Interviewer: The target is a macro domain-containing protein from Epsilonproteobacteria.

Target sequence: MGYKITVKQGNLLEEENATFIVNASNTRLILGSGVSMSFKRHCGHELQEEMGFKLDAIGEELRKGDIVATSSANAKNFRYALHVAIMDYNKGTKECNKYPALNDIEIALENIEPYLEWYAKEHTEPMKLVLPLLGCGTGGLDVCKVSNLYKSFLSRDVSFDCNVVIYGYSEKDYELIKSFMIPSS

Starting minibinder: MKKKDYKRFKKLVKKIKKKLKELGYDSRDYIDLFTDETDDDVRIYLMPKRGPSEYPKEILEILE

Here is the predicted structure of the unmutated complex.
């Protein structure tokens, strides 16, 4: 039981047979900035509509590290999107507080695990979680520090099996992630 | 999710949040909101935060 890690380069939305794909989003859950634009294009405008409905139902502002889960809308290659609030775009947030800290990424990872545990209890199919480098784009976090956090988090014992695919968009990011996640032989 | 199911979801979430606040909890620490659709129904899950946790019994009574 535990996490099994693969590292890939490219667009995480192209991963086939995924259970969960993580979206690096914001506290307003607005698609159309950075990687989130790809989600709107791939899943259709219905994804933004569902995100908006769920945020309205929450009735409170999201905090960095909070998650809202949705369907995959029109996408066929995965079942659920996990929208992580990385940037704080809430009204009144001071500029210095808009960006994530490494602890916000740790909180996000902790918030993802209950969804994986839920899926493992409800289903017998293999589970695949697809992760970007949270906070490393607009959020400005260091790729090596986030990769090291992923390594530490995913080395923990869990009561379920989960295949994790970590995507670096650029070749440079891919190589850095791989150096942390895949033991050299 | 259909608009009618969204209204039922929102109503349930409001009820749970009110009870959590009455009990002295921060609802944001207990509620990760999740829906899963089946054939004729929408199932609503309150996802626990990291680590072992139990909902207060007053919340479980609402969810039954």
């Amino acid at each position: 039981m535990g996490y099994k890690i693969t590292v890939k380069q490219g667009n995480l939305l192209e991963e086939e047979n995924a259970t969960f794909i993580v979206n690096a989003s914001n506290t307003r859950l607005i698609l159309g900035s950075g990687v989130s634009m790809s989600f709107k294009r791939h899943c259709g405008h219905e994804l933004q509509e569902e995100m908006g409905f769920k945020l309205d139902a929450i009735g409170e502002e999201l905090r960095k590290g909070d998650i809202v889960a949705t369907s995959s809308a029109n996408a066929k290659n995965f079942r659920y999107a996990l929208h992580v609030a990385i940037m704080d775009y809430n009204k009144g947030t001071k500029e210095c507080n808009k960006y994530p800290a490494l602890n916000d990424i740790e909180i996000a990872l902790e918030n993802i695990e209950p969804y994986l545990e839920w899926y493992a209890k409800e289903h017998t199919e293999p589970m695949k979680l697809v992760l970007p480098l949270l906070g490393c784009g607009t959020g400005g976090l260091d790729v090596c520090k986030v990769s090291n956090l992923y390594k530490s988090f995913l080395s923990r014992d869990v009561s379920f099996d989960c295949n994790v695919v970590i995507y670096g968009y650029s070749e440079k990011d891919y190589e850095l992630i791989k150096s942390f996640m895949i033991p050299s032989s | 999710m259909k608009k009618k199911d969204y209204k039922r979801f929102k109503k349930l979430v409001k009820k749970i949040k009110k009870k959590l606040k009455e009990l002295g909890y921060d609802s944001r620490d207990y509620i990760d909101l999740f829906t899963d659709e089946t054939d004729d129904d929408v199932r609503i899950y309150l996802m626990p935060k990291r680590g072992p946790s139990e909902y207060p019994k007053e919340i479980l009574e609402i969810l039954e």

Designer: All structures and binding effects here are computed and would need experiments to confirm them.

Interviewer: The first candidate has histidine in place of Lys21 and arginine in place of Lys49. Is it a stronger binder or a weaker one?

Designer: Neither; predicted binding is equivalent, so the starting design remains the incumbent. Binder position 21 makes no lasting contact either way, and Arg49, like the lysine, only grazes the target around Asp66 and Asn111.

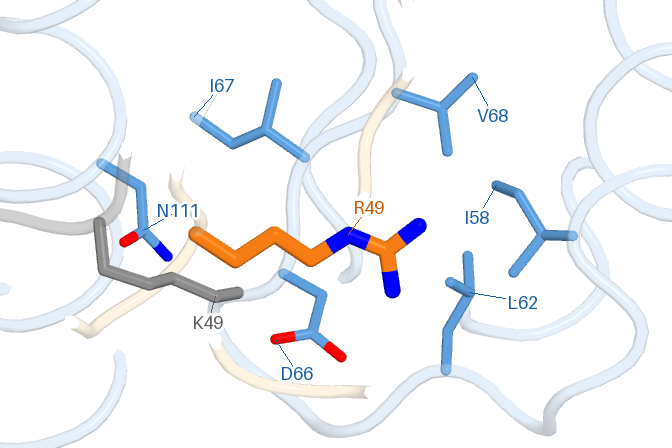
Arginine in place of Lys49 near target Asp66, Ile67 and Asn111, with the old binder overlaid (old side chain gray, new orange, target residues blue). Here and below, any dashes link polar atoms that lie close in one sampled model; the text goes by what most predictions agree on, which may be fewer bonds.

Interviewer: Does leucine in place of Lys49 leave binding unchanged?

Designer: Yes, essentially, in the prediction, and it is not kept. Leu49 hydrogen-bonds to target Asn111 through its backbone, which needs no particular side chain.

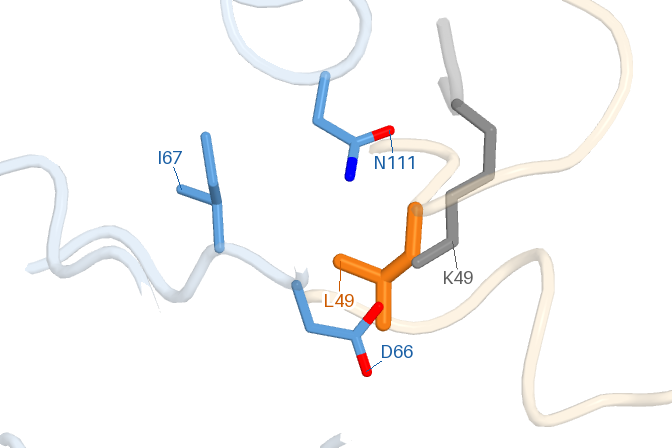
Leucine in place of Lys49 near target Asp66, Ile67 and Asn111, with the old binder overlaid.

Interviewer: Is binding enhanced by threonine in place of Asp36?

Designer: No, predicted binding is unaltered, so Asp36 stays. Threonine gives up a salt bridge to target Arg79 and a hydrogen bond to Tyr80, but rests against Tyr80 and Trp118. That packing may compensate.

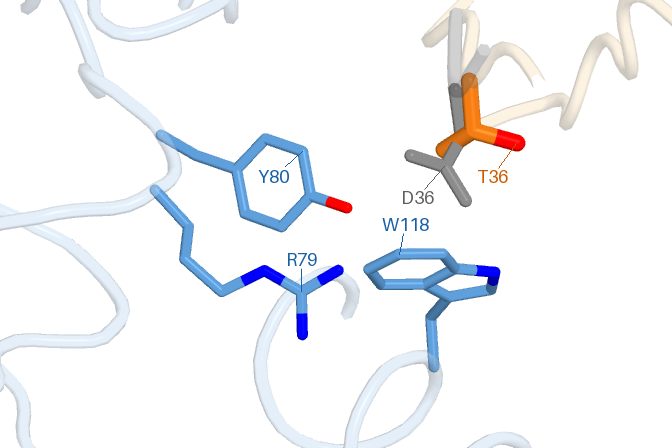
Threonine in place of Asp36 beside target Arg79, Tyr80 and Trp118.

Interviewer: Evaluate histidine in place of Ser27: better, worse or equivalent?

Designer: Far better, by prediction, and it becomes the incumbent. This loop residue trades a hydrogen bond to target Glu60 for light contact with Ile58 and Glu60, which hardly explains the gain. The benefit may be indirect: binder Arg28 now hydrogen-bonds to the target's Glu61 backbone, and binder Lys49 pairs with target Asp66.

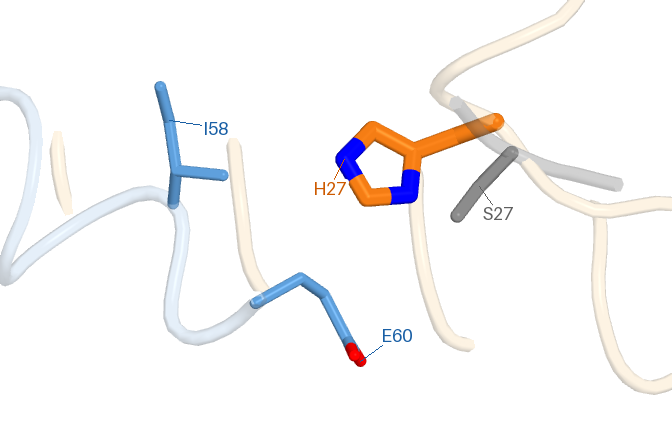
Histidine in place of Ser27 beside target Ile58 and Glu60.

Interviewer: With phenylalanine in place of Lys10, lysine in place of Arg28 and valine in place of Tyr45, would binding get stronger?

Designer: No, it is predicted to weaken sharply, so none is kept. Phe10 cannot keep the salt bridge to target Asp56. Lys28 still touches target Glu60 but loses the hydrogen bonds to Glu61 and Arg63, while Val45 still meets Trp118. The polar losses are plausible causes, though neither is isolated.

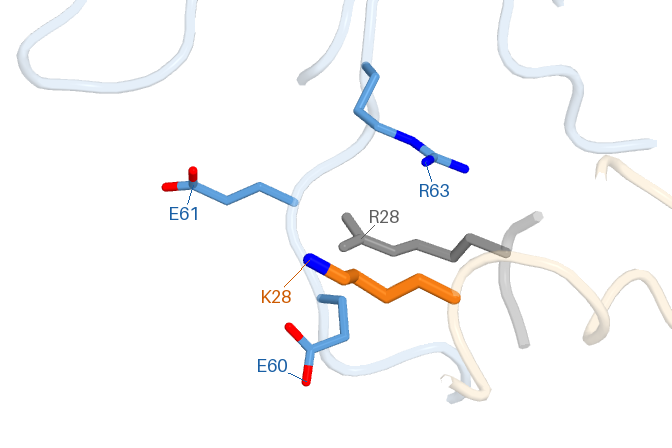
Lysine in place of Arg28 near target Glu60, Glu61 and Arg63.

Interviewer: Can tyrosine in place of Leu33, with leucine in place of Met47, out-bind the incumbent?

Designer: Yes, it is predicted to, and both carry forward. Position 33 has no stable target contact before or after. Leu47, on the second strand, covers target Pro114, Tyr115 and Trp118 as methionine did. A less flexible hydrophobic side chain may suit those rings, but the credit belongs to the pair.

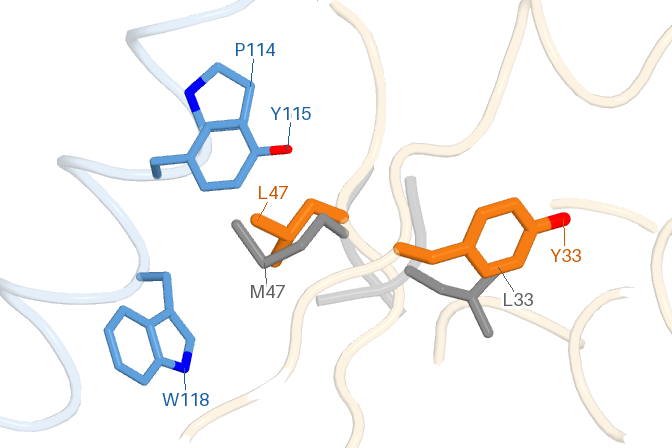
Leucine in place of Met47 and tyrosine in place of Leu33, with target Pro114, Tyr115 and Trp118.

Interviewer: Is a candidate with methionine in place of Val42 stronger or weaker?

Designer: Neither, as modelled, and Val42 stays. Neither side chain engages the target from this strand position.

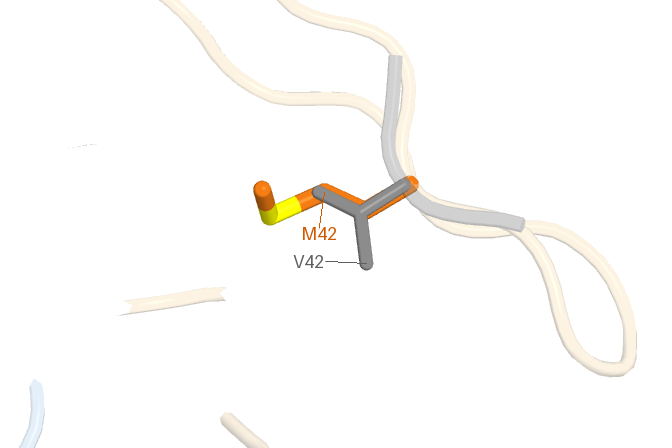
Methionine in place of Val42, with no target residue close enough to draw.

Interviewer: Does glutamate in place of Asp29 leave binding unchanged?

Designer: Yes, the prediction is about level, so Asp29 stays. Both acids form a salt bridge from this loop to target Arg63, suggesting that the extra length matters little.

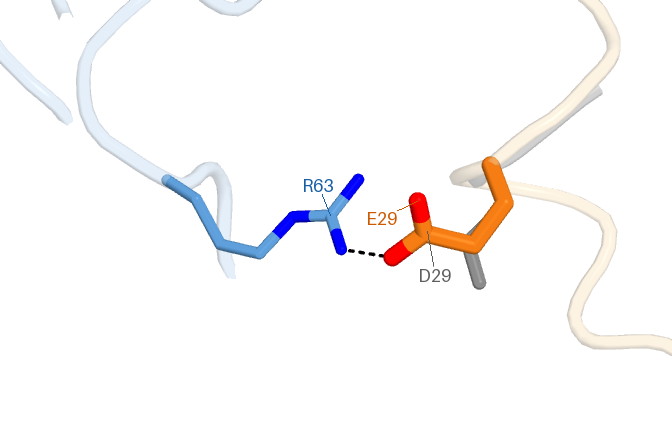
Glutamate in place of Asp29 beside target Arg63.

Interviewer: Is binding enhanced by serine in place of Lys17 and phenylalanine in place of Asp29?

Designer: No, predicted binding is greatly diminished, and the incumbent holds. This candidate cannot be placed reliably. In the incumbent, Lys17 reaches from the helix to target Glu60 and the Gly59 backbone, while Asp29 pairs with Arg63. Removing both charges probably frees the binder from that target loop.

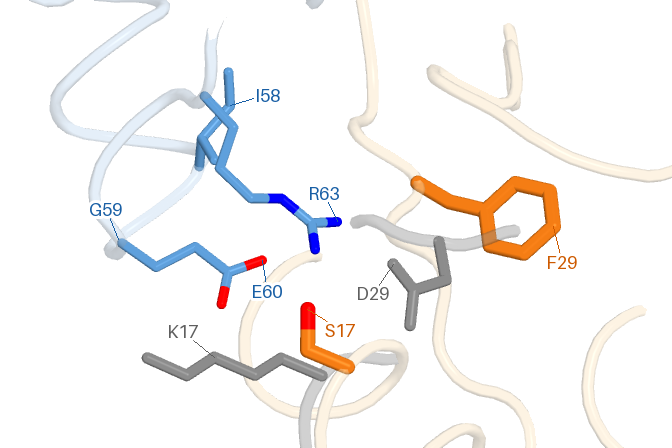
Serine in place of Lys17 and phenylalanine in place of Asp29, with target Ile58, Gly59, Glu60 and Arg63.

Interviewer: Evaluate tyrosine in place of both Asp32 and Asp36, with asparagine in place of Tyr45.

Designer: A far worse predicted binder, with no dependable pose, so it is dropped. The original residues engage the target's aromatics: Asp32 hydrogen-bonds to Tyr115, Asp36 to Tyr80, and Tyr45 leans on Trp118. Position 36 tolerated threonine, but bulky rings may crowd the first strand.

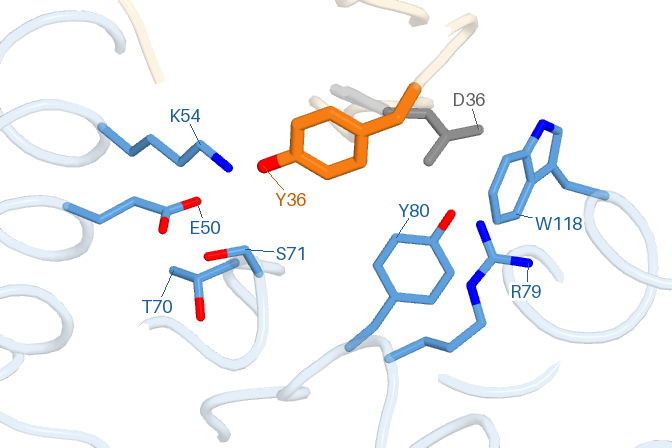
Tyrosine in place of Asp36, with target residues including Arg79, Tyr80 and Trp118.

Interviewer: With isoleucine in place of Tyr6, histidine in place of Lys49 and asparagine in place of Arg50, would binding strengthen?

Designer: No, it is expected to weaken greatly, and the incumbent stays. Ile6 still touches target Phe53 but loses the hydrogen bond to Asp56. His49 trades a salt bridge with target Asp66 for a hydrogen bond to Tyr115, and Asn50 loses those with Glu113 and Glu117. Binder Arg28 also slips from target Glu61, so no single cause stands out.

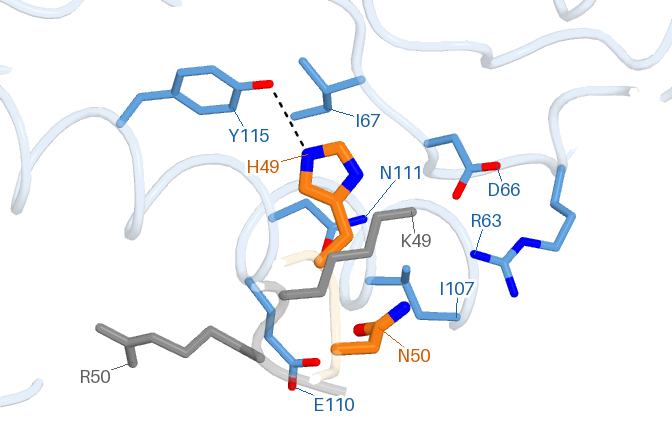
Asparagine in place of Arg50 and histidine in place of Lys49, near target Asp66, Glu110, Asn111 and Tyr115.

Interviewer: Can leucine in place of Phe9, glycine in place of Asp29 and asparagine in place of Asp32 beat the incumbent?

Designer: No, it falls far short in the prediction and is discarded. Leu9 keeps contact with target Ala57 but not Lys54, Gly29 forfeits the Arg63 salt bridge, and Asn32 touches Tyr115 without hydrogen-bonding. Any of these could contribute.

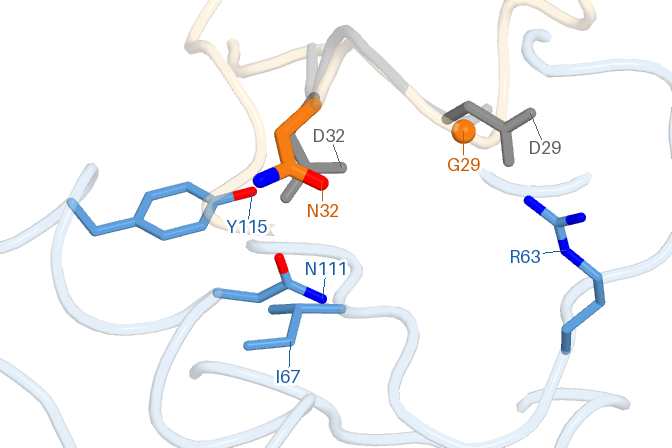
Asparagine in place of Asp32 and glycine in place of Asp29, near target Arg63 and Tyr115.

Interviewer: Stronger or weaker: valine in place of Lys17, tyrosine in place of Phe34 and leucine in place of Pro48?

Designer: Much weaker, by prediction, with no trustworthy placement, so none is kept. Pro48 only brushed target Pro114, but valine cannot replace Lys17's salt bridge to Glu60. Phe34 nestles among target Ala69, Tyr80, Tyr115 and Trp118, where an added hydroxyl might fit poorly.

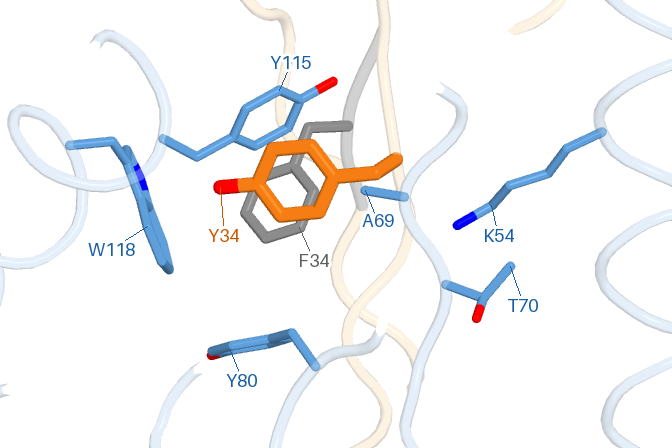
Tyrosine in place of Phe34, overlaid on the earlier pose among target Ala69, Tyr80, Tyr115 and Trp118.

Interviewer: Does isoleucine in place of Asp32 leave binding unchanged?

Designer: No, computed binding drops steeply, and Asp32 stays. Isoleucine loses both the hydrogen bond and the packing with target Tyr115, and the binder shifts. This lone substitution suggests that the aspartate helps fix the pose.

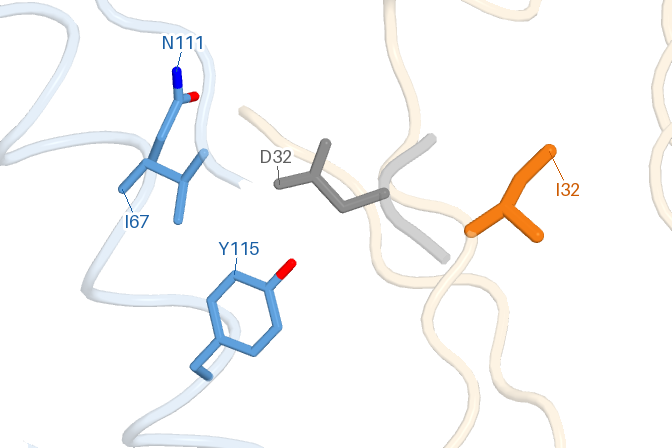
Isoleucine in place of Asp32 near target Ile67, Asn111 and Tyr115.

Interviewer: Is binding enhanced by tyrosine in place of Phe34, histidine in place of Leu47 and lysine in place of Arg50?

Designer: No, predicted binding is greatly diminished and the pose is uncertain, so the incumbent stands. Phe34 and Leu47 both lay against target Tyr115 and Trp118, which may disfavor more polar replacements. Lys50 keeps the charge that paired with target Glu113 and Glu117, but its effect cannot be separated.

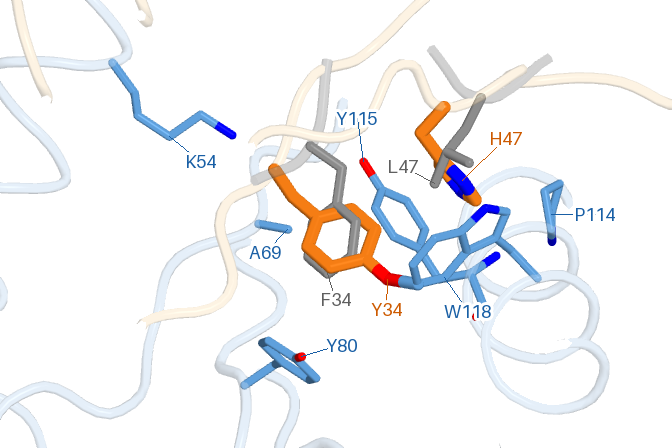
Tyrosine in place of Phe34 and histidine in place of Leu47, near target Tyr80, Pro114, Tyr115 and Trp118.

Interviewer: Evaluate lysine in place of Tyr6, methionine in place of Phe34 and lysine in place of Arg50.

Designer: A better predicted binder, and the new incumbent. Met34 leaves target Ala69 but keeps Tyr80, Tyr115 and Trp118, perhaps adapting to their rings through its flexibility. Lys6 still touches target Phe53, and binder Tyr45 gains a hydrogen bond to Glu122. The gain cannot be assigned to one substitution. It comes despite losing Tyr6's bond to target Asp56 and Arg50's salt bridges, so those appear dispensable.

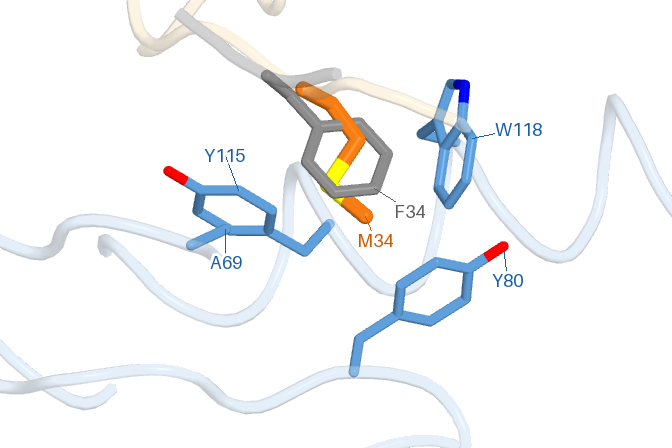
Methionine in place of Phe34 among target Ala69, Tyr80, Tyr115 and Trp118.

Interviewer: Which design is best overall?

Designer: That one, predicted to bind far better than the start. It carries Lys6, His27, Tyr33, Met34, Leu47 and Lys50.

Final sequence: MKKKDKKRFKKLVKKIKKKLKELGYDHRDYIDYMTDETDDDVRIYLLPKKGPSEYPKEILEILE

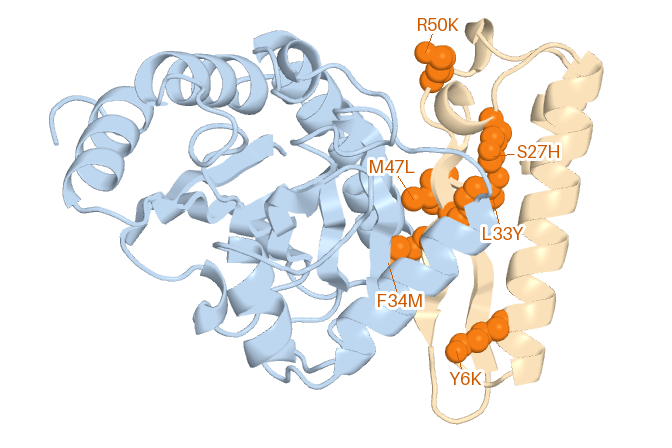
The final complex, with the target pale blue, the binder pale orange and changed side chains as orange spheres.

Interviewer: What does this target want from a binder?

Designer: The predictions favor nonpolar side chains on the target's Tyr80, Pro114, Tyr115 and Trp118 patch: methionine or phenylalanine at binder position 34, and leucine or methionine at 47, with Tyr45 alongside. Along the target loop from Gly59 to Arg63, they favor binder Lys17, His27, Arg28 and an acid at 29. Binder Phe9 and Lys10 meet the target helix from Phe53 to Ala57.

The clearest single-substitution evidence supports histidine at 27 and aspartate at 32, facing target Tyr115. Binder positions 21, 42 and 49 tolerate some change, and 36 accepts threonine. Avoid isoleucine at 32 and, on the less certain evidence of combined substitutions, removing the charges at 10, 17 and 29 or putting polar groups at 34 and 47.